Client: The target is a CesT family type III secretion system chaperone from Oxalobacteraceae: MSNLQYTKLIEDFCADCGMDPALLMDGGPIGIDGVNFSLVFNESVDPDLLFIYCVFGEIEAGKGLEVYRNLLKTNMYLYDGAGPVFTLCSLTGRVILARHCRLDQLGVKELSEILTTDTTQAKTWQAEYLTLVAQ

The starting design is a 64-residue minibinder: SIRRRVRSIGDDDARELLLFVADAQAQIALRRRRRRGPTEPITLRFVDRDEDGRELDVVEVEVD

Here is the predicted structure of the unmutated complex.
Amino acid sequence: MSNLQYTKLIEDFCADCGMDPALLMDGGPIGIDGVNFSLVFNESVDPDLLFIYCVFGEIEAGKGLEVYRNLLKTNMYLYDGAGPVFTLCSLTGRVILARHCRLDQLGVKELSEILTTDTTQAKTWQAEYLTLVAQ
Amino acid sequence: SIRRRVRSIGDDDARELLLFVADAQAQIALRRRRRRGPTEPITLRFVDRDEDGRELDVVEVEVD
């Protein structure tokens, strides 16, 4: 169930999109259309869950209050009892969307849909509220 | 024992994401272990690799 399900999912996803699974394993950061992700599984943390972290971008200096307010408002619409949620990297202040998925309910198709949806949302936020990391 | 091995050959963006993920996962682990009482420490390992599978950067965190 645990590590085998995770390994098979990553291998199947990478085979489907033509990527080396080694890039994605153990939280390996990857980019999808310029949007950075980390997919994380640790059996000792939770044997049933895959965690997905998506970097949305940076907050322009001087605009933090407006952006934080909008992030909190959006969290209310995203939250369904189990996430996802916007959060801030404590080191950099970058906006990160954090979610988790049950491995026993997550196939390649569902994973791809999540990553595509989050990529699209990240690009929307970058266009409207955030600056691109490429300062 | 705890070891943090950092290699400076990765992208700054990749390293920052690894550090965030390591902290986030450590906090989850800490909260769940508190709920169950003290156990042996666990080590979480997060790795950035190149296309050849070579480890570019490694972040390890121990949670007790």

Where does it sit?

Consultant: Its long helix crosses the target's sheet, with binder Leu17 and Phe20 on a patch that includes target Tyr53, Val55 and Ile96. Salt bridges to target Arg94 and Asp46 flank that patch, and a binder strand runs alongside the target loop containing Asp26. All structures and binding effects here are computed, not measured.

Client: Each round makes replacements in the baseline, the best binder so far. Any binding benefit from glutamate in place of both Asp12 and Asp13?

Consultant: No predicted benefit, no harm, so the baseline stays. Binder position 12 has no lasting contact either way. Position 13 trades its salt bridge with target Arg94 for a brush against Asn36, suggesting that bridge is dispensable here.

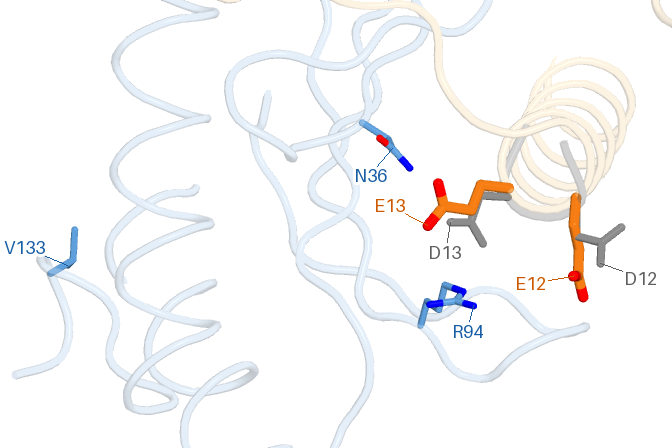
Glutamate in place of Asp12 and Asp13, with old side chains gray, new ones orange, and target Asn36 and Arg94 blue. Here and below, any dashes link polar atoms that lie close in one sampled model; only those that persist from model to model count as bonds in the text.

Client: Is the variant with tyrosine in place of Phe20 and asparagine in place of Asp23 a stronger binder?

Consultant: No, it's predicted to bind about as well, and isn't kept. Tyrosine preserves the ring's packing against target Tyr53, Cys89 and Ile96 and adds a hydrogen bond to Thr87, without evident gain. Binder position 23 stays off the interface.

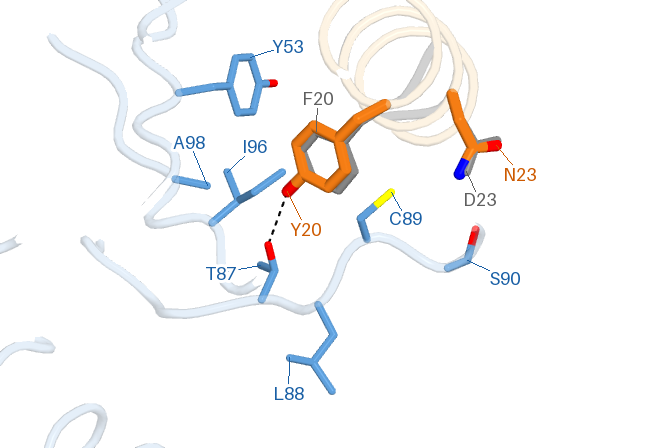
Tyrosine in place of Phe20 and asparagine in place of Asp23, with target Tyr53 and Thr87.

Client: Are leucine in place of Gln25 and isoleucine in place of Gly53 bad news for binding?

Consultant: Yes, predicted binding suffers badly, and no reliable complex emerges. Binder Gln25 hydrogen-bonds to target Asn42 and Tyr53, which leucine's side chain cannot do. Binder Gly53 has no steady contact, but its loop may need glycine's flexibility.

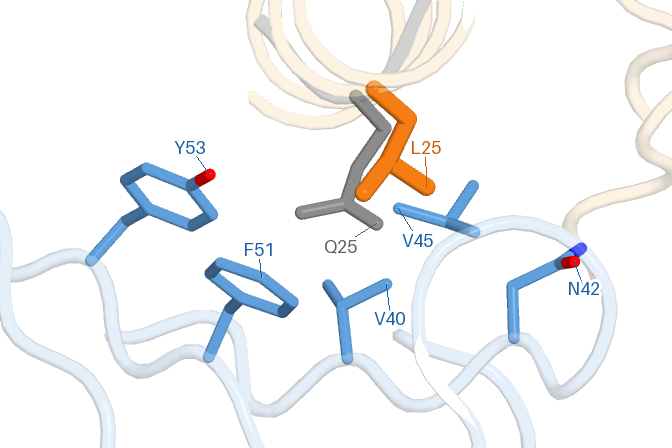
Leucine in place of Gln25, with target Asn42 and Tyr53.

Client: Any benefit from valine in place of Leu17 and lysine in place of Phe20?

Consultant: None. They're a large predicted liability, leaving the binder's placement uncertain. Both original residues cover the target's sheet. Valine would probably reach less of it, while lysine would bring charge onto a largely nonpolar patch.

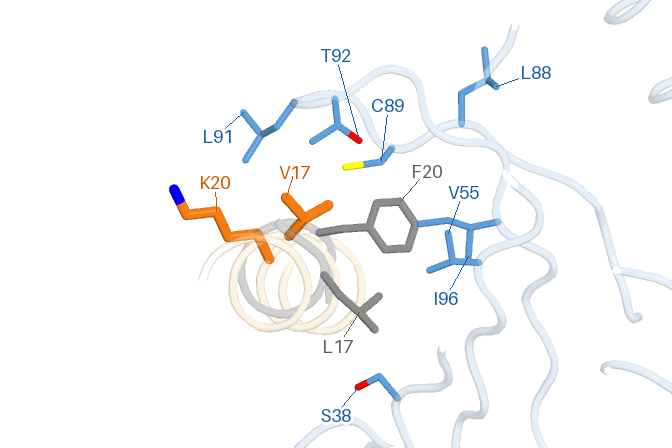
Valine in place of Leu17 and lysine in place of Phe20, with target Val55 and Ile96.

Client: Do phenylalanine in place of Leu17 and leucine in place of Ile28 make a stronger binder?

Consultant: Yes, stronger in the prediction, and this becomes the baseline. Binder Phe17 keeps leucine's contacts with target Asn36, Phe37, Ser38 and Val55, and also reaches Pro29, Tyr53 and Ile96. Binder Leu28 rests on target Val45 and Phe51, like isoleucine. Some packing elsewhere is lost, so the ring's wider coverage is a plausible explanation, though neither replacement is tested alone.

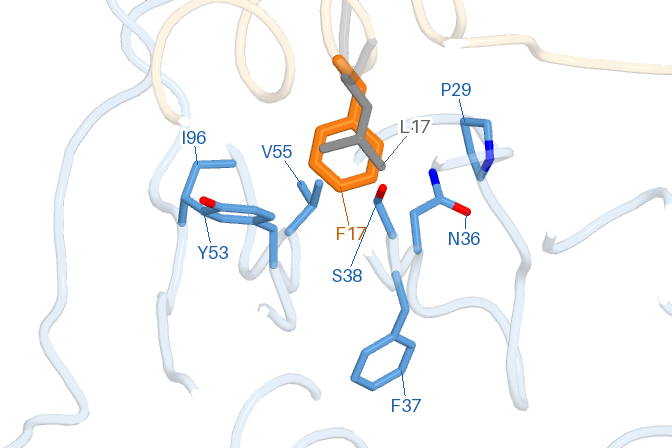
Phenylalanine in place of Leu17, with target Pro29, Tyr53, Val55 and Ile96.

Client: Is it bad news to put glutamate in place of Asp13, leucine in place of Ala14, phenylalanine in place of Leu18 and methionine in place of Gln25?

Consultant: Yes, modelled binding suffers greatly. Binder Leu14 and Phe18 lean on target Pro29, but methionine forfeits the hydrogen bonds to target Asn42 and Tyr53. The glutamate keeps the bridge to target Arg94 while approaching the target's like-charged Glu58. Binder Phe20 also loses target Tyr53 and Thr87. Several of these changes could contribute.

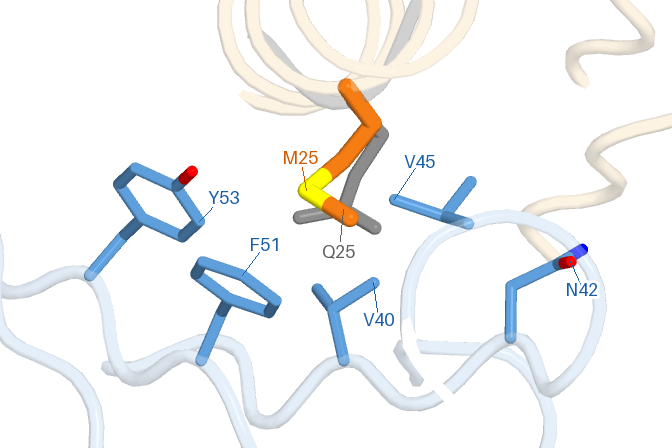
Methionine in place of Gln25, with target Asn42, Phe51 and Tyr53.

Client: Any benefit from valine in place of Ile42 and leucine in place of Asp48?

Consultant: None, they're a predicted liability. These strand positions still meet target Ser44 and Pro29, respectively. Elsewhere the binder gains packing on target Val40 and loses some on Thr87 and Val45, so the contacts give no clear explanation.

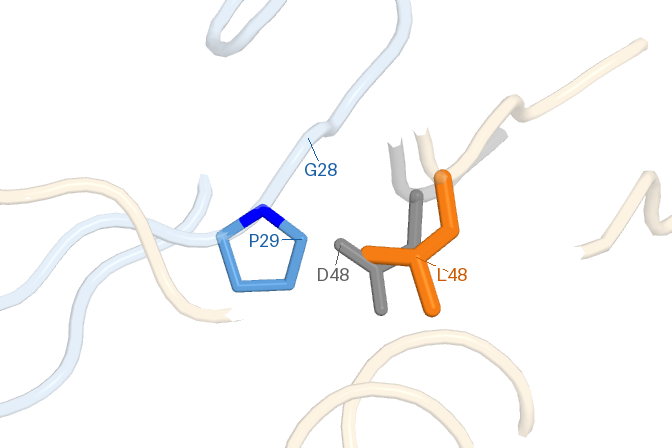
Leucine in place of Asp48, with target Gly28 and Pro29.

Client: Is binding stronger with leucine in place of both Ala14 and Glu16, asparagine in place of Leu18 and methionine in place of Leu28?

Consultant: No, it's predicted to be far weaker, with no dependable bound arrangement. In the baseline, binder Glu16 meets target Thr92, and binder Leu18 covers target Pro29. Polar asparagine may suit that proline poorly, but the blame can't be assigned.

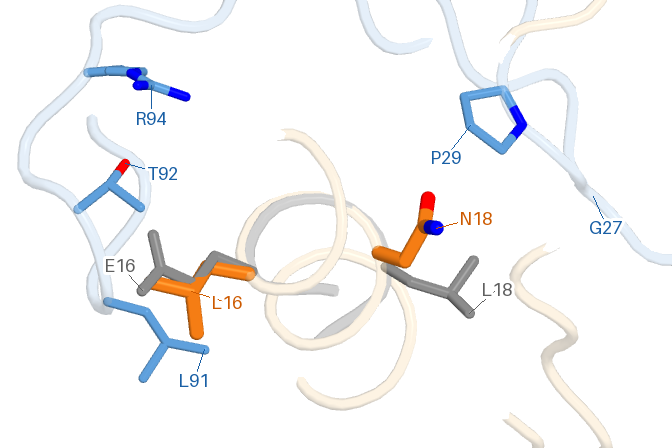
Leucine in place of Glu16 and asparagine in place of Leu18, with target Pro29 and Thr92.

Client: Frankly, are glutamate in place of Asp13, aspartate in place of Glu16, isoleucine in place of Pro38 and valine in place of Ile42 bad news?

Consultant: No, good news: predicted binding rises, and all four enter the baseline. Binder Glu13 adds packing to its salt bridge with target Arg94, and binder Asp16 still meets target Thr92. The loop isoleucine makes no lasting contact, while the valine only grazes target Ser44. These small changes don't reveal what drives the gain.

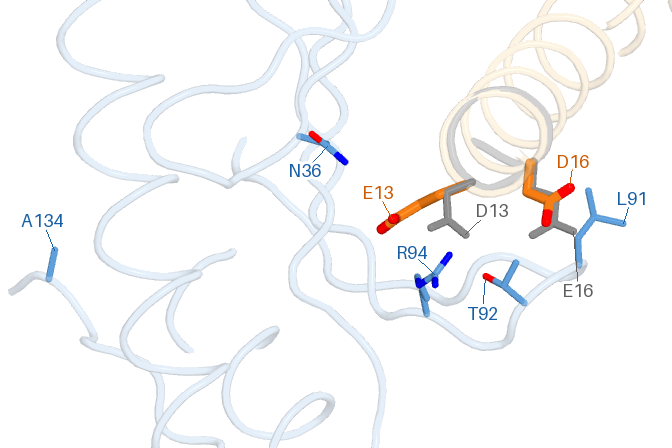
Glutamate in place of Asp13 and aspartate in place of Glu16, with target Thr92 and Arg94.

Client: Any benefit from valine in place of Leu19, leucine in place of Phe20, aspartate in place of Leu28 and proline in place of Val47?

Consultant: None. The predicted penalty is large, and the binder finds no convincing position. Aspartate would put charge beside nonpolar target Val45 and Phe51. Proline lacks an amide hydrogen and could disrupt the backbone hydrogen bond to target Asp26. Losing the binder's ring at 20 may also hurt.

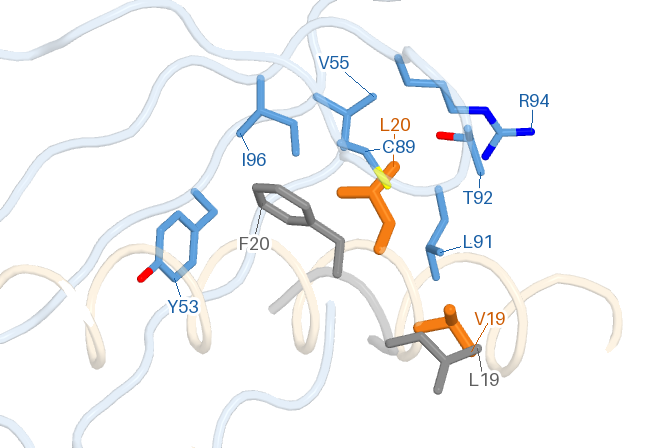
Valine in place of Leu19 and leucine in place of Phe20, with target Tyr53 and Leu91.

Client: Is the variant with phenylalanine in place of Asp16 and lysine in place of Arg45 stronger?

Consultant: No, it's expected to be weaker. The ring meets target Thr92 as aspartate does, and lysine, like arginine, only skims target Asp26. Binder Phe17 loses target Pro29 while binder Ile2 gains contacts, leaving the cause unclear.

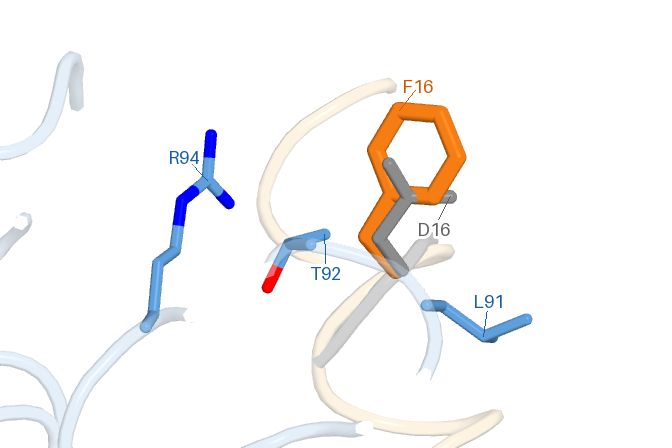
Phenylalanine in place of Asp16, with target Thr92 and Arg94.

Client: Is it bad news to have methionine in place of both Glu13 and Phe20, glutamate in place of Asp16 and tyrosine in place of Asp50?

Consultant: Yes, predicted binding suffers. Binder Met20 retains target Cys89 and Ile96 but misses Tyr53 and Thr87, suggesting a flexible chain fills this site less well than a ring. Binder Met13 cannot form the salt bridge to target Arg94. The other replacements leave their contacts unchanged.

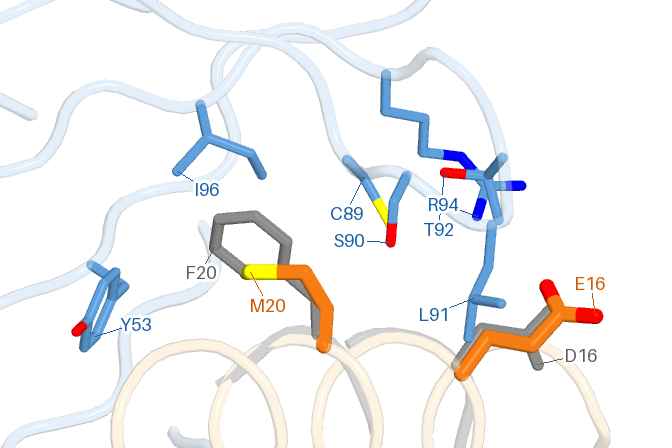
Methionine in place of Phe20 and glutamate in place of Asp16, with target Tyr53, Cys89 and Thr92.

Client: Any benefit from phenylalanine in place of both Val21 and Arg36?

Consultant: None, it's a computed liability. Binder Phe21 keeps target Tyr53 and adds Gly27, Ser38 and Val40, while binder Phe36 has no stable partner. However, binder Gln25 loses target Phe51, and binder Arg32 loses its bridge to target Asp46. The extra bulk may unsettle the helix's fit.

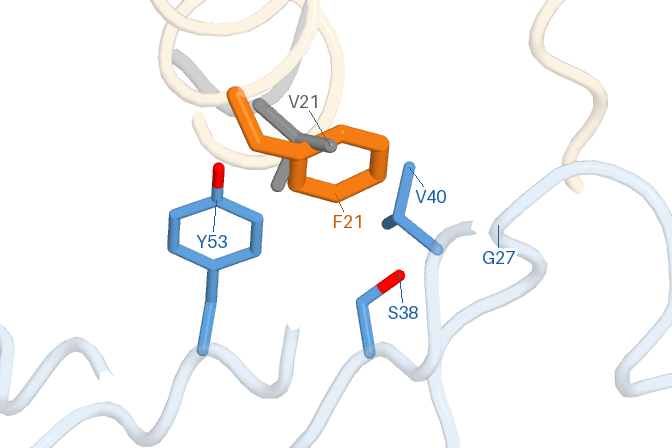
Phenylalanine in place of Val21, with target Ser38, Val40 and Tyr53.

Client: Do glutamate in place of Asp12 and aspartate in place of Glu13 give a stronger binder?

Consultant: No, it's predicted to bind about as well, so the baseline holds. Binder position 12 remains unengaged, and the aspartate keeps the salt bridge to target Arg94 without the packing. Either acid seems adequate.

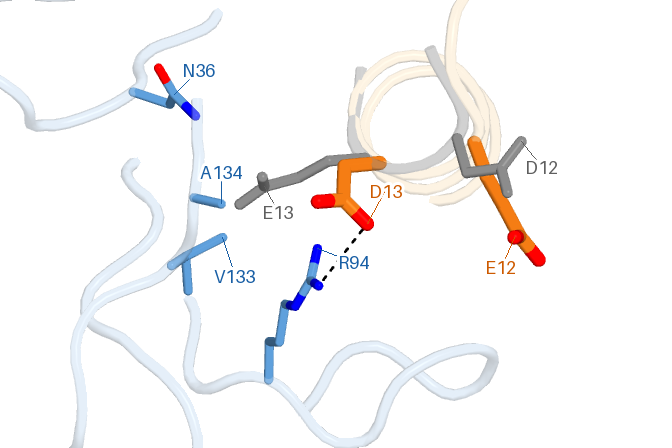
Glutamate in place of Asp12 and aspartate in place of Glu13, with target Asn36 and Arg94.

Client: Are glutamine in place of Glu13, isoleucine in place of Phe20, histidine in place of Arg33 and asparagine in place of Phe46 bad news?

Consultant: Yes, computed binding falls sharply. Glutamine lets go of target Arg94. Isoleucine touches target Cys89 and Leu91 but abandons Tyr53, Thr87 and Ile96. Both losses plausibly matter, whereas binder positions 33 and 46 have only faint contacts to begin with.

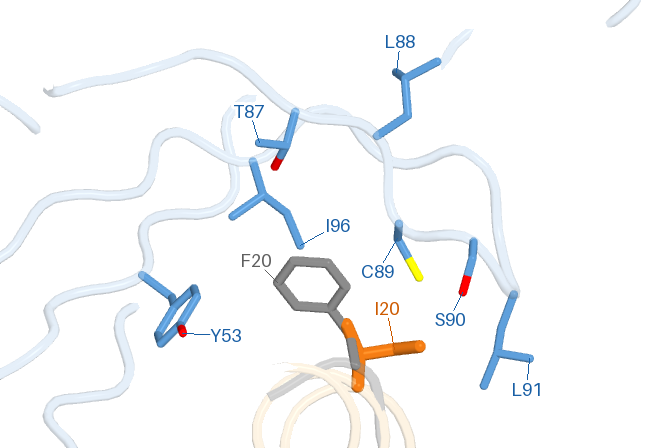
Isoleucine in place of Phe20, with target Tyr53, Cys89 and Leu91.

Client: Any benefit from isoleucine in place of both Phe20 and Val47, aspartate in place of Leu28 and leucine in place of Phe46?

Consultant: None. They're a severe predicted liability, with no trustworthy complex to inspect. Removing the binder's ring at 20 and introducing charge near target Val45 and Phe51 are again suspects, but their effects can't be separated.

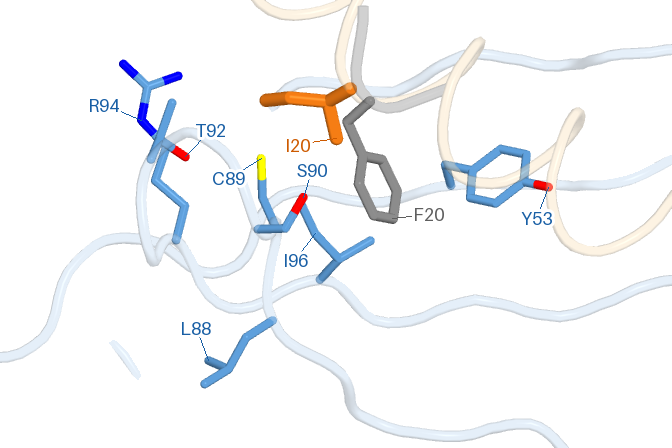
Isoleucine in place of Phe20, with target Tyr53, Cys89 and Ile96.

Client: Is binding stronger with arginine in place of Ala14, phenylalanine in place of Leu19, glutamine in place of Arg45 and alanine in place of Phe46?

Consultant: No, it's modelled as much weaker. The arginine rests on target Pro29 and the new ring on target Leu91, but binder positions 45 and 46 lose their light contacts. Binder Val47 also loses its backbone hydrogen bond to target Asp26. Perhaps binder Phe46 helps hold that strand in position.

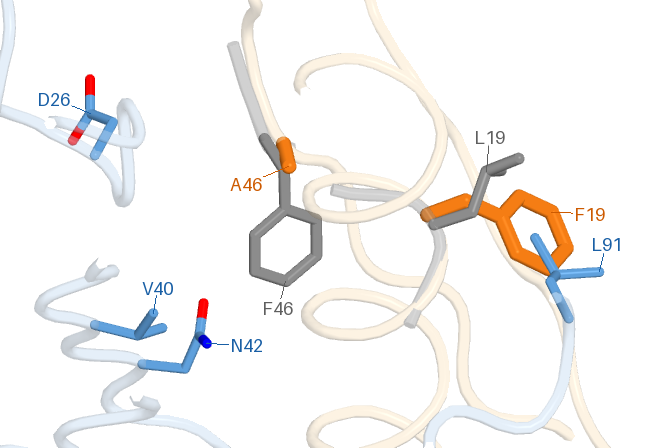
Phenylalanine in place of Leu19 and alanine in place of Phe46, with target Asp26, Val40 and Leu91.

Client: Is it bad news to put serine in place of Leu19, leucine in place of Arg32, aspartate in place of Val47 and phenylalanine in place of Arg49?

Consultant: Yes, predicted binding suffers heavily, and the binder shifts. Leucine gives up the salt bridge to target Asp46, serine scarcely reaches target Leu91, and phenylalanine leaves target Ala22. Aspartate loses the backbone hydrogen bond to target Asp26, possibly through charge repulsion.

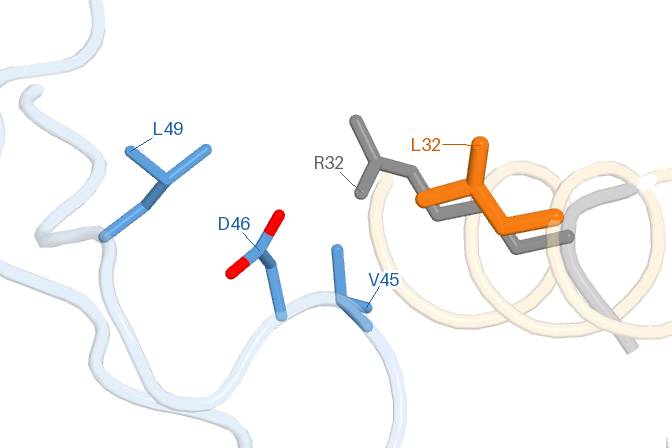
Leucine in place of Arg32, with target Val45 and Asp46.

Client: Which design comes out best?

Consultant: The one carrying Glu13, Asp16, Phe17, Leu28, Ile38 and Val42. It has a confidently modelled interface and is predicted to bind far better than the start: SIRRRVRSIGDDEARDFLLFVADAQAQLALRRRRRRGITEPVTLRFVDRDEDGRELDVVEVEVD

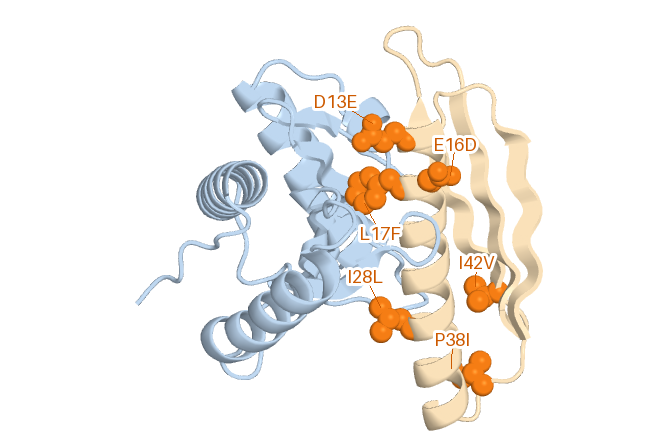
The final complex, with the target pale blue, the binder pale orange and side chains differing from the start as orange spheres.

Client: What does this target want from a binder?

Consultant: The predictions favor a helix with aromatic rings at binder positions 17 and 20, covering the sheet around target Tyr53 and Ile96. Phenylalanine suits both, and tyrosine appears tolerated at 20. Farther along, they favor a compact side chain at 21, glutamine at 25 to hydrogen-bond with target Asn42 and Tyr53, and a nonpolar residue such as leucine at 28 against target Val45 and Phe51.

At the edges, they favor an acid at binder position 13 facing target Arg94, arginine at 32 facing target Asp46, and a strand that keeps the backbone hydrogen bond between binder Val47 and target Asp26.

They discourage nonaromatic residues at 20, charge on the nonpolar patches, and added bulk that costs existing polar bonds. Because every round combines replacements, each of these preferences remains an inference.